# Nanobody design against a Veillonella DUF4367 protein

This mostly helical site on the DUF4367 domain-containing protein from Veillonella mixes exposed aliphatic and aromatic side chains with amides and charges. A binder has to cover the nonpolar surface without burying its polar neighbors unpaired. Every structure and outcome here is computed, not measured.

Target: MDIIRVELEEKYIADAEPREECIAFSVYIKSGDFSGRGTFVYTVNEFRELISQLKLIYITLDGEVRIAYDDSDDYVHIICNSYGHIKVEAQLGGSWRDNWVKLLLNTDQTVLNDVIQQCNSILKK

Starting nanobody: EVQLQASGGGFVQPGGSLRLSCAASGADLSSSDTGWFRQAPGKEREFVSAIQIGGSTTHYYADSVKGRFTISRDNSKNTVYLQMNSLRAEDTATYYCAWVVEDEGGRLTFYWGQGTQVTVSS

Co-folded model of the target and the binder:
């Protein structure tokens, strides 16, 4: 069973100027017997844009979005390649560490809607 | 109960024009994202056009219809339109409208209209 979970880790205000509201969140992915978790930090505005991009992919049945941030080489790349067929490519756990994972998941719009719902829930608290 | 009524389909010659409309009843969907999709026999449903409402309103079009189709919305009538100009045989399909609403739990709910047939033939 394929699983993608987006979970809130922390909301905070950055110490450095500009003092923006930030969301630390994790993405957990399981594909068969393999799983991984990566942590990402976005400003609230970047997180809203991520939700907007995910909705657009869902509505148009086309496009891609990449979850990544500067402090890590981890990523989650969500690609809608045809008519609602979704590929998720991910690198999770930090490739500089002893253990990390690359995952590929072929899925559909149901998983994408779950991701959107989880992101919307994080934004609300 | 939310219901979507699509209309305006018909038979037209290549190069002709049609205007589709999709009126919503049972809820005020004026702030919702909306779009048009189409499905030809034996093919999967494909995206045609959408209006995404966020900080600003953005209009999207599939490459195959850019410059020929225009999506618009009349919030006072709770209605979305698709103006289709310079129609081609490959535009022949059943056209569907959709409205996307976020529920209280943050999950998207898609409301689909009944299809309206567009046939472009010489």
């Amino acid at each position: 069973m394929d699983i993608i979970r987006v979970e809130l880790e922390e909301k905070y205000i950055a110490d450095a100027e500009p003092r923006e509201e930030c969301i630390a969140f994790s993405v957990y992915i399981k594909s068969g017997d393999f799983s991984g978790r990566g942590t990402f930090v976005y400003t609230v505005n970047e997180f809203r844009e991520l939700i907007s991009q995910l909705k657009l992919i869902y509505i148009t049945l086309d496009g891609e979005v990449r979850i990544a941030y500067d402090d890590s080489d981890d990523y989650v790349h969500i690609i809608c390649n045809s008519y609602g067929h979704i590929k998720v490519e991910a690198q999770l756990g930090g490739s500089w560490r002893d253990n990390w994972v690359k995952l590929l998941l072929n899925t559909d719009q149901t998983v994408l809607n779950d991701v959107i719902q989880q992101c919307n829930s994080i934004l609300k608290k | 109960e939310v219901q979507l009524q699509a209309s305006g389909g018909g038979f037209v010659q290549p190069g002709g024009s049609l205007r589709l409309s999709c009126a919503a009843s049972g809820a005020d969907l004026s702030s919702s994202d909306t779009g048009w999709f189409r499905q030809a026999p034996g093919k999967e449903r494909e995206f045609v056009s959408a209006i995404q409402i966020g900080g600003s309103t953005t209009h999207y079009y599939a490459d195959s219809v850019k410059g020929r189709f225009t999506i618009s919305r009349d919030n006072s009538k709770n209605t979305v339109y698709l103006q289709m100009n310079s129609l081609r045989a490959e535009d022949t399909a059943t056209y569907y409208c959709a409205w996307v609403v976020e529920d209280e739990g943050g999950r998207l709910t898609f409301y689909w209209g009944q299809g309206t047939q567009v046939t472009v033939s010489s």

Numbering is sequential along each chain, and residues are the nanobody's unless marked as the target's. Each step is compared with the template, the best design so far, which changes only where stated.

Step 1. R107I+L108F alters CDR3, where Arg107 forms a salt bridge with target Asp114 and Leu108 lies against target Lys55 and Ile116. The calculation strongly disfavors the pair. No reliable pose emerges; a lost charge pair or crowding by the ring could be responsible.

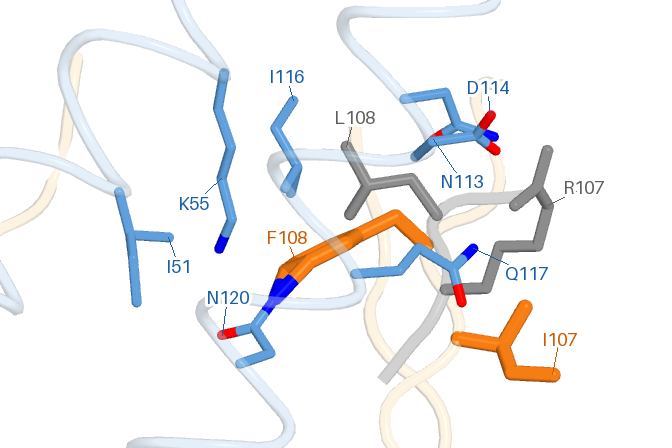
R107I+L108F near target Lys55, Asp114 and Ile116, with old side chains gray, new ones orange and target residues blue. Dashes in these pictures mark polar contacts in a single prediction; the description keeps to bonds found in a majority of the models.

Step 2. D33E+L108Y lengthens CDR1 Asp33, which touches target Ile59, and replaces the leucine beside target Ile116. This variant is disfavored and cannot be placed with confidence. Tyrosine may be too bulky, though the glutamate could also contribute.

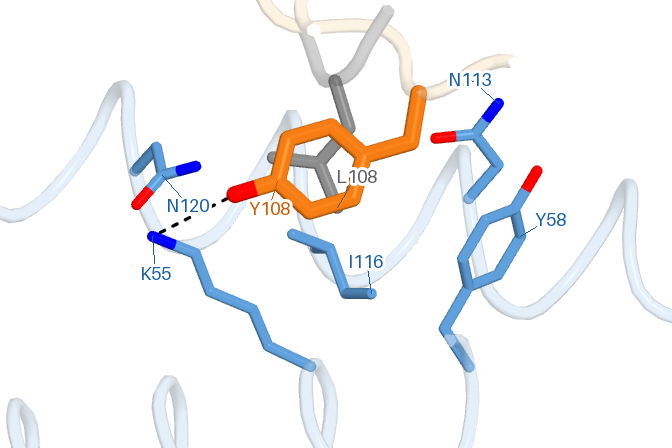
L108Y near target Lys55, Tyr58 and Ile116.

Step 3. Q52N+G106H shortens CDR2 Gln52, hydrogen-bonded to the backbone of target Ser52, and replaces CDR3 Gly106, whose backbone bonds to target Asn120. The calculation is essentially indifferent. His106 meets target Gln117, Asn120, Ser121 and Lys124, but Asn52 has no stable partner and Glu104 loses its backbone bond to target Lys124. Gains and losses may cancel.

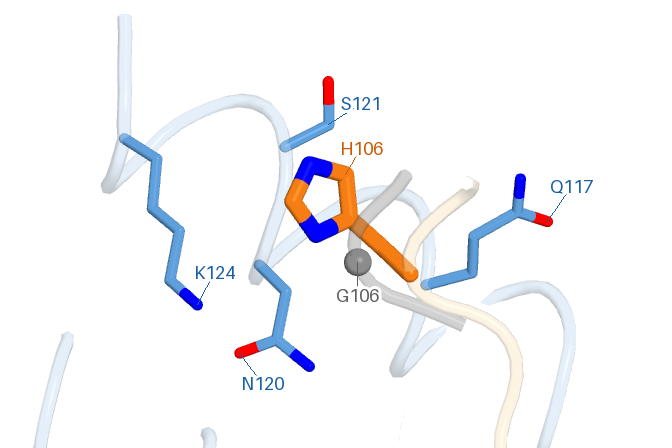
G106H with target Gln117, Asn120, Ser121 and Lys124.

Step 4. D33E+G106P changes the aspartate beside target Ile59 and the glycine bonded to target Asn120. It is heavily disfavored, leaving no trustworthy pose. Proline restricts the backbone and lacks an amide hydrogen, so it may distort the loop, but D33E remains a suspect.

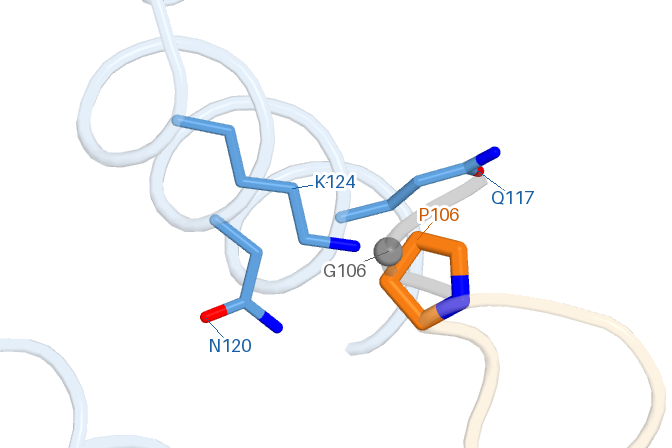
G106P near target Gln117, Asn120 and Lys124.

Step 5. E102H+F110W replaces two CDR3 residues: Glu102, which grazes target Asn120, and Phe110, which rests on target Tyr58 and Ile59. The calculation disfavors it. The pose is too uncertain to distinguish a poorly fitting indole from the loss of a useful charge.

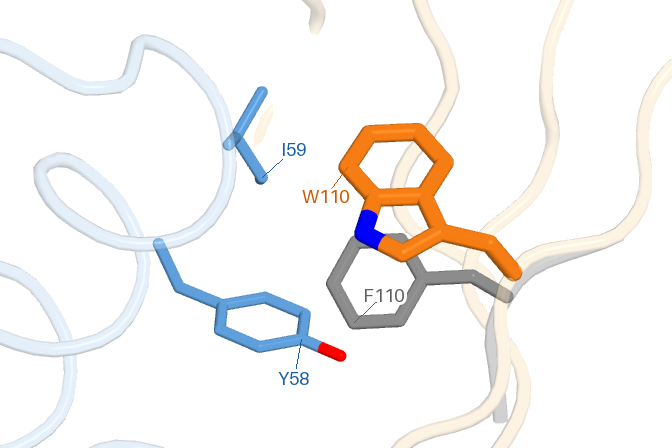
F110W beside target Tyr58 and Ile59.

Step 6. G105S+G106D adds side chains to glycines whose backbones bond to target Gln117 and Asn120. The result is about level with the template. Ser105 keeps its bond, and Asp106 forms a salt bridge with target Lys124, perhaps only compensating for Glu104's lost bond to that lysine.

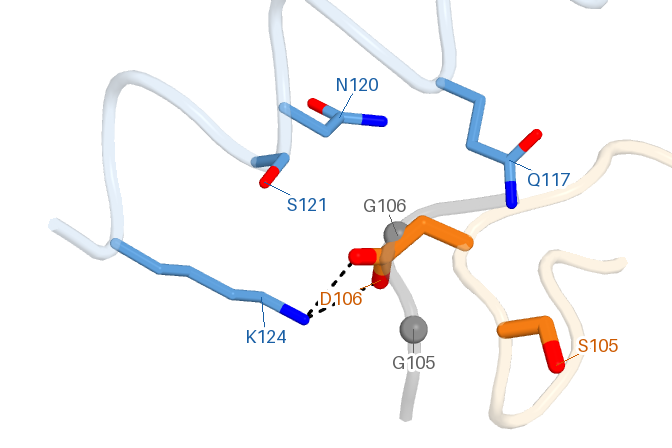
G105S+G106D with target Gln117, Asn120 and Lys124.

Step 7. Q52R+G55R replaces the glutamine bonded to target Ser52 and a CDR2 glycine with no lasting contact. The pair is favored and becomes the template. Arg52 keeps the backbone bond, adds another hydrogen bond to target Ser52, and lies along target Leu56 and Ile59. Arg55 finds no consistent partner, so Arg52's reach is the likelier explanation, though neither substitution is tested alone.

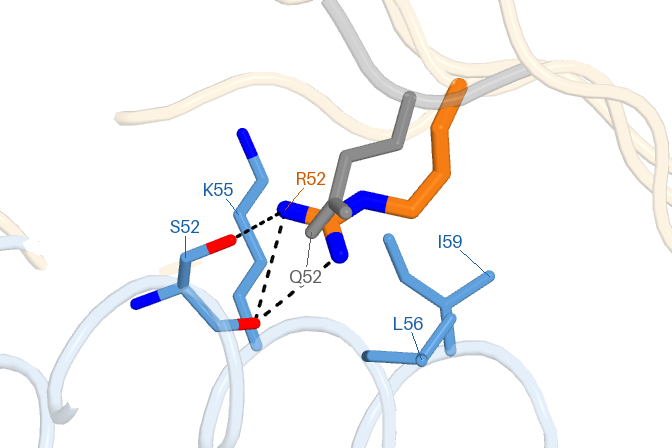
Q52R with target Ser52, Leu56 and Ile59.

Step 8. F110R exchanges the ring now resting on target Tyr58 for arginine. The calculation favors it, and it joins the template. Arg110 bonds to the backbone of target Tyr58 and contacts both that residue and target Leu61. Phe37, Val100 and Trp112 gain contacts with target Thr60, Tyr58 and Leu61, respectively. Arginine probably preserves packing through its aliphatic stem while supplying a donor that phenylalanine lacks.

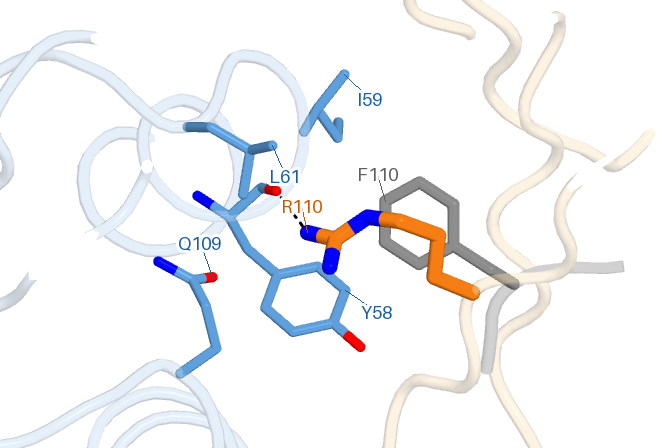
F110R with target Tyr58, Ile59 and Leu61.

Step 9. G106T+R107N changes the glycine bonded to target Asn120 and the arginine engaging target Asp114 and Gln117. The combination is disfavored. Both new residues only brush the target, while Arg52 leaves target Ile59 and Glu104 loses its bond to target Lys124. The loop may be seated less closely.

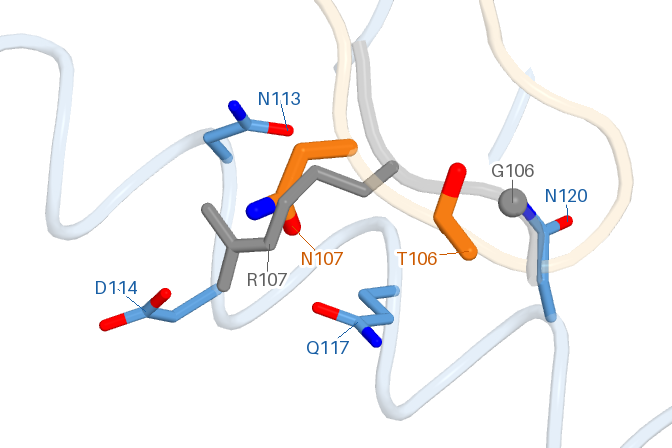
G106T+R107N near target Asp114, Gln117 and Asn120.

Step 10. D33N+R107L neutralizes the residues facing target Ile59 and Asp114. The calculation shows no clear preference. Asn33 keeps its contact and Leu107 lies against target Asn113 and Gln117, while Glu104 and Gly106 lose their backbone bonds. Packing may therefore be able to stand in for the salt bridge.

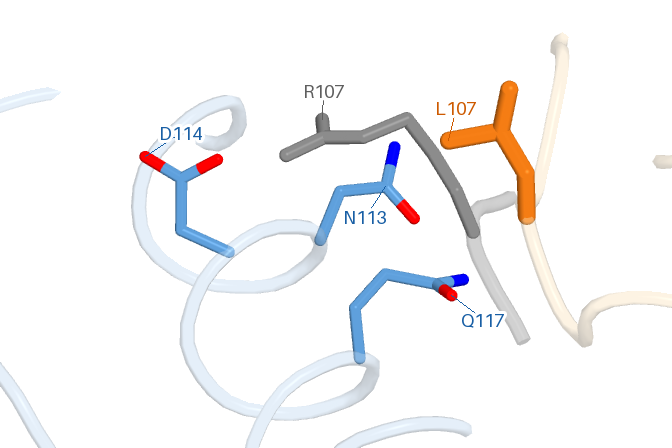
R107L with target Asn113, Asp114 and Gln117.

Step 11. R107K+R110Y replaces the arginines bonded to target Asp114 and the backbone of target Tyr58. It is strongly disfavored, with no dependable pose. Since position 107 has just tolerated leucine, losing Arg110 seems the likelier cause.

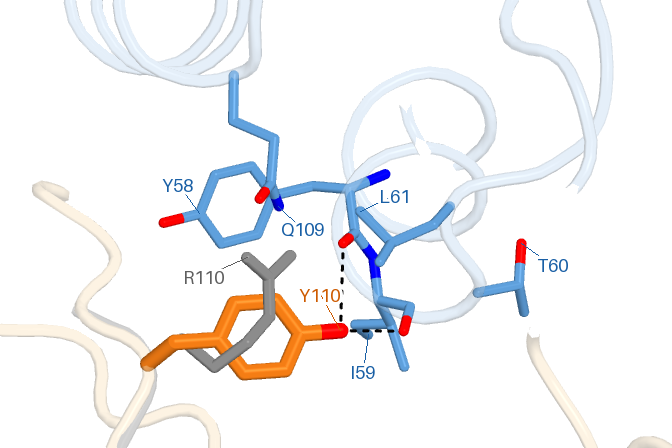
R110Y near target Tyr58, Ile59 and Leu61.

Step 12. E104D shortens a CDR3 residue whose backbone bonds to target Lys124. It is neither favored nor disfavored. The bond persists, presumably because it does not depend on side-chain length.

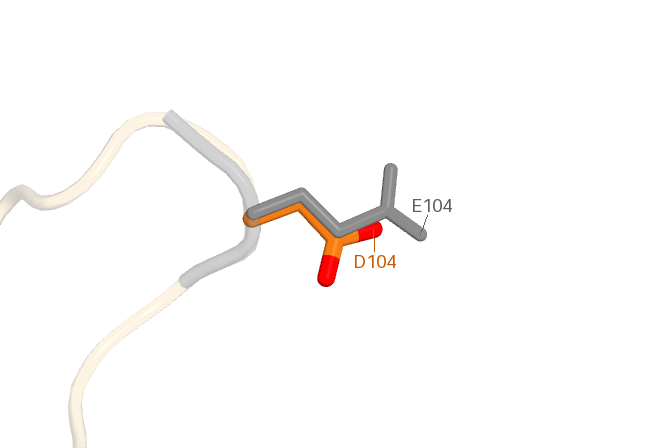
E104D, with no target residue near enough to draw.

Step 13. D33N+L108A changes the aspartate beside target Ile59 and trims the leucine now against target Tyr58 and Ile116. The calculation disfavors this by a wide margin and yields no convincing pose. D33N is tolerated in step 10, which points to lost leucine packing as the probable cause.

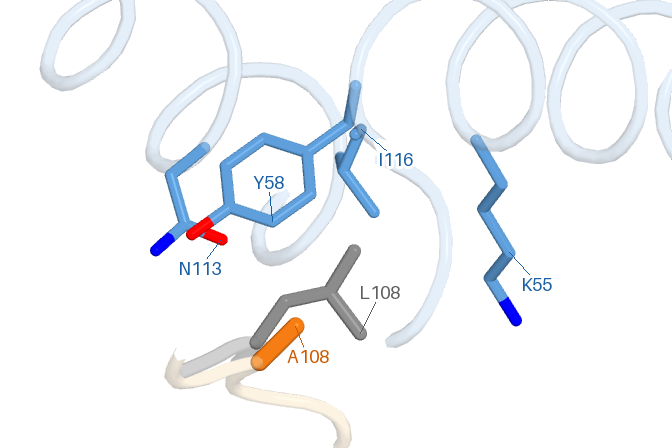
L108A laid onto the template's pose, near target Tyr58 and Ile116.

Step 14. E102D shortens Glu102, which now forms a salt bridge with target Lys55. The outcome is practically unchanged. Asp102 keeps the bridge, suggesting that either acid can reach, and Leu108 gains contact with the same lysine.

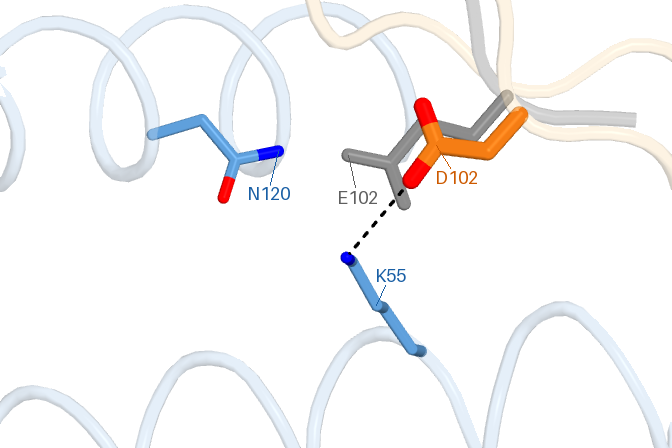
E102D with target Lys55 and Asn120.

Step 15. R107Y+R110I replaces one arginine engaging target Asp114 and Gln117 and another engaging target Tyr58 and Leu61. The calculation disfavors the pair. Tyr107 rests on target Asn113 and Gln117. Ile110 touches target Tyr58 without a hydrogen bond, and the contacts that Phe37, Val100 and Trp112 gain in step 8 disappear, plausibly because Arg110 supports that seating.

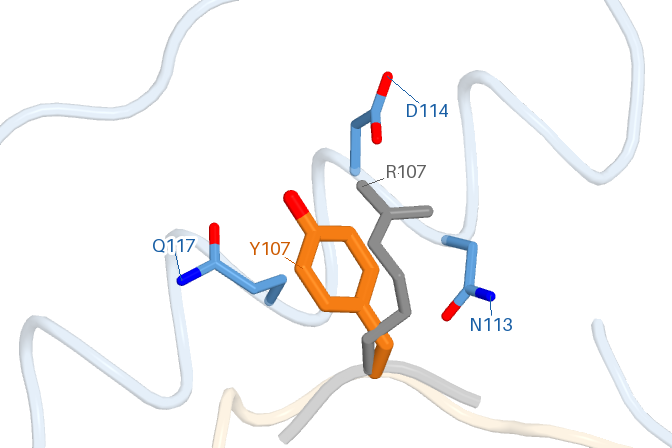
R107Y near target Asn113, Asp114 and Gln117.

Step 16. G54D+R107Y changes a CDR2 glycine with no stable contact and the arginine paired with target Asp114. This variant is favored and becomes the template. Asp54 grazes target Ser52, Tyr107 lies on target Gln117, and Trp112 leaves target Leu61. These contacts do not explain the gain, but the result further implicates R110I in step 15.

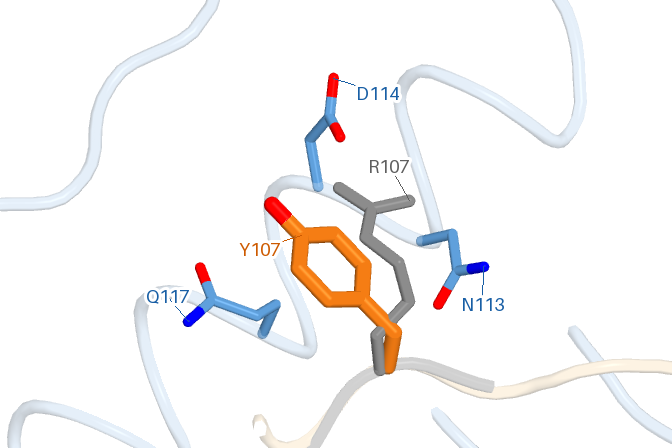
R107Y with target Asn113, Asp114 and Gln117.

The best design carries Q52R+G54D+G55R+R107Y+R110 in place of the original residues, with position 110 changed by F110R. The calculation strongly favors it over the start, although its predicted interface is only moderately confident.

Final nanobody: EVQLQASGGGFVQPGGSLRLSCAASGADLSSSDTGWFRQAPGKEREFVSAIRIDRSTTHYYADSVKGRFTISRDNSKNTVYLQMNSLRAEDTATYYCAWVVEDEGGYLTRYWGQGTQVTVSS

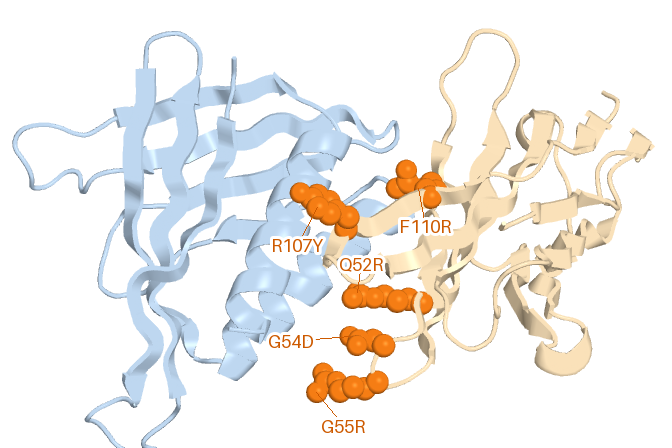
The final complex, with the target pale blue, the binder pale orange and side chains that differ from the start as orange spheres.

The predictions favor covering target Tyr58, Ile59 and Leu61 with side chains that pack and also reach nearby polar groups. Arg110 is the clearest case, and Arg52 appears to act similarly between target Ile59 and Ser52. Leucine seems the suitable size at 108, against target Tyr58 and Ile116. Val100 and framework Phe37, Phe47 and Tyr60 add nonpolar contact but remain untested.

Around this core, either acid at 102 pairs with target Lys55, and position 107 accepts leucine or tyrosine against target Gln117 without a salt bridge. Glycine suffices at 105 and 106, where the backbone makes the bonds. The predictions discourage aromatics or alanine at 108, aromatics or isoleucine at 110, proline or threonine at 106, and glutamate at 33, though nearly all these warnings rest on paired substitutions.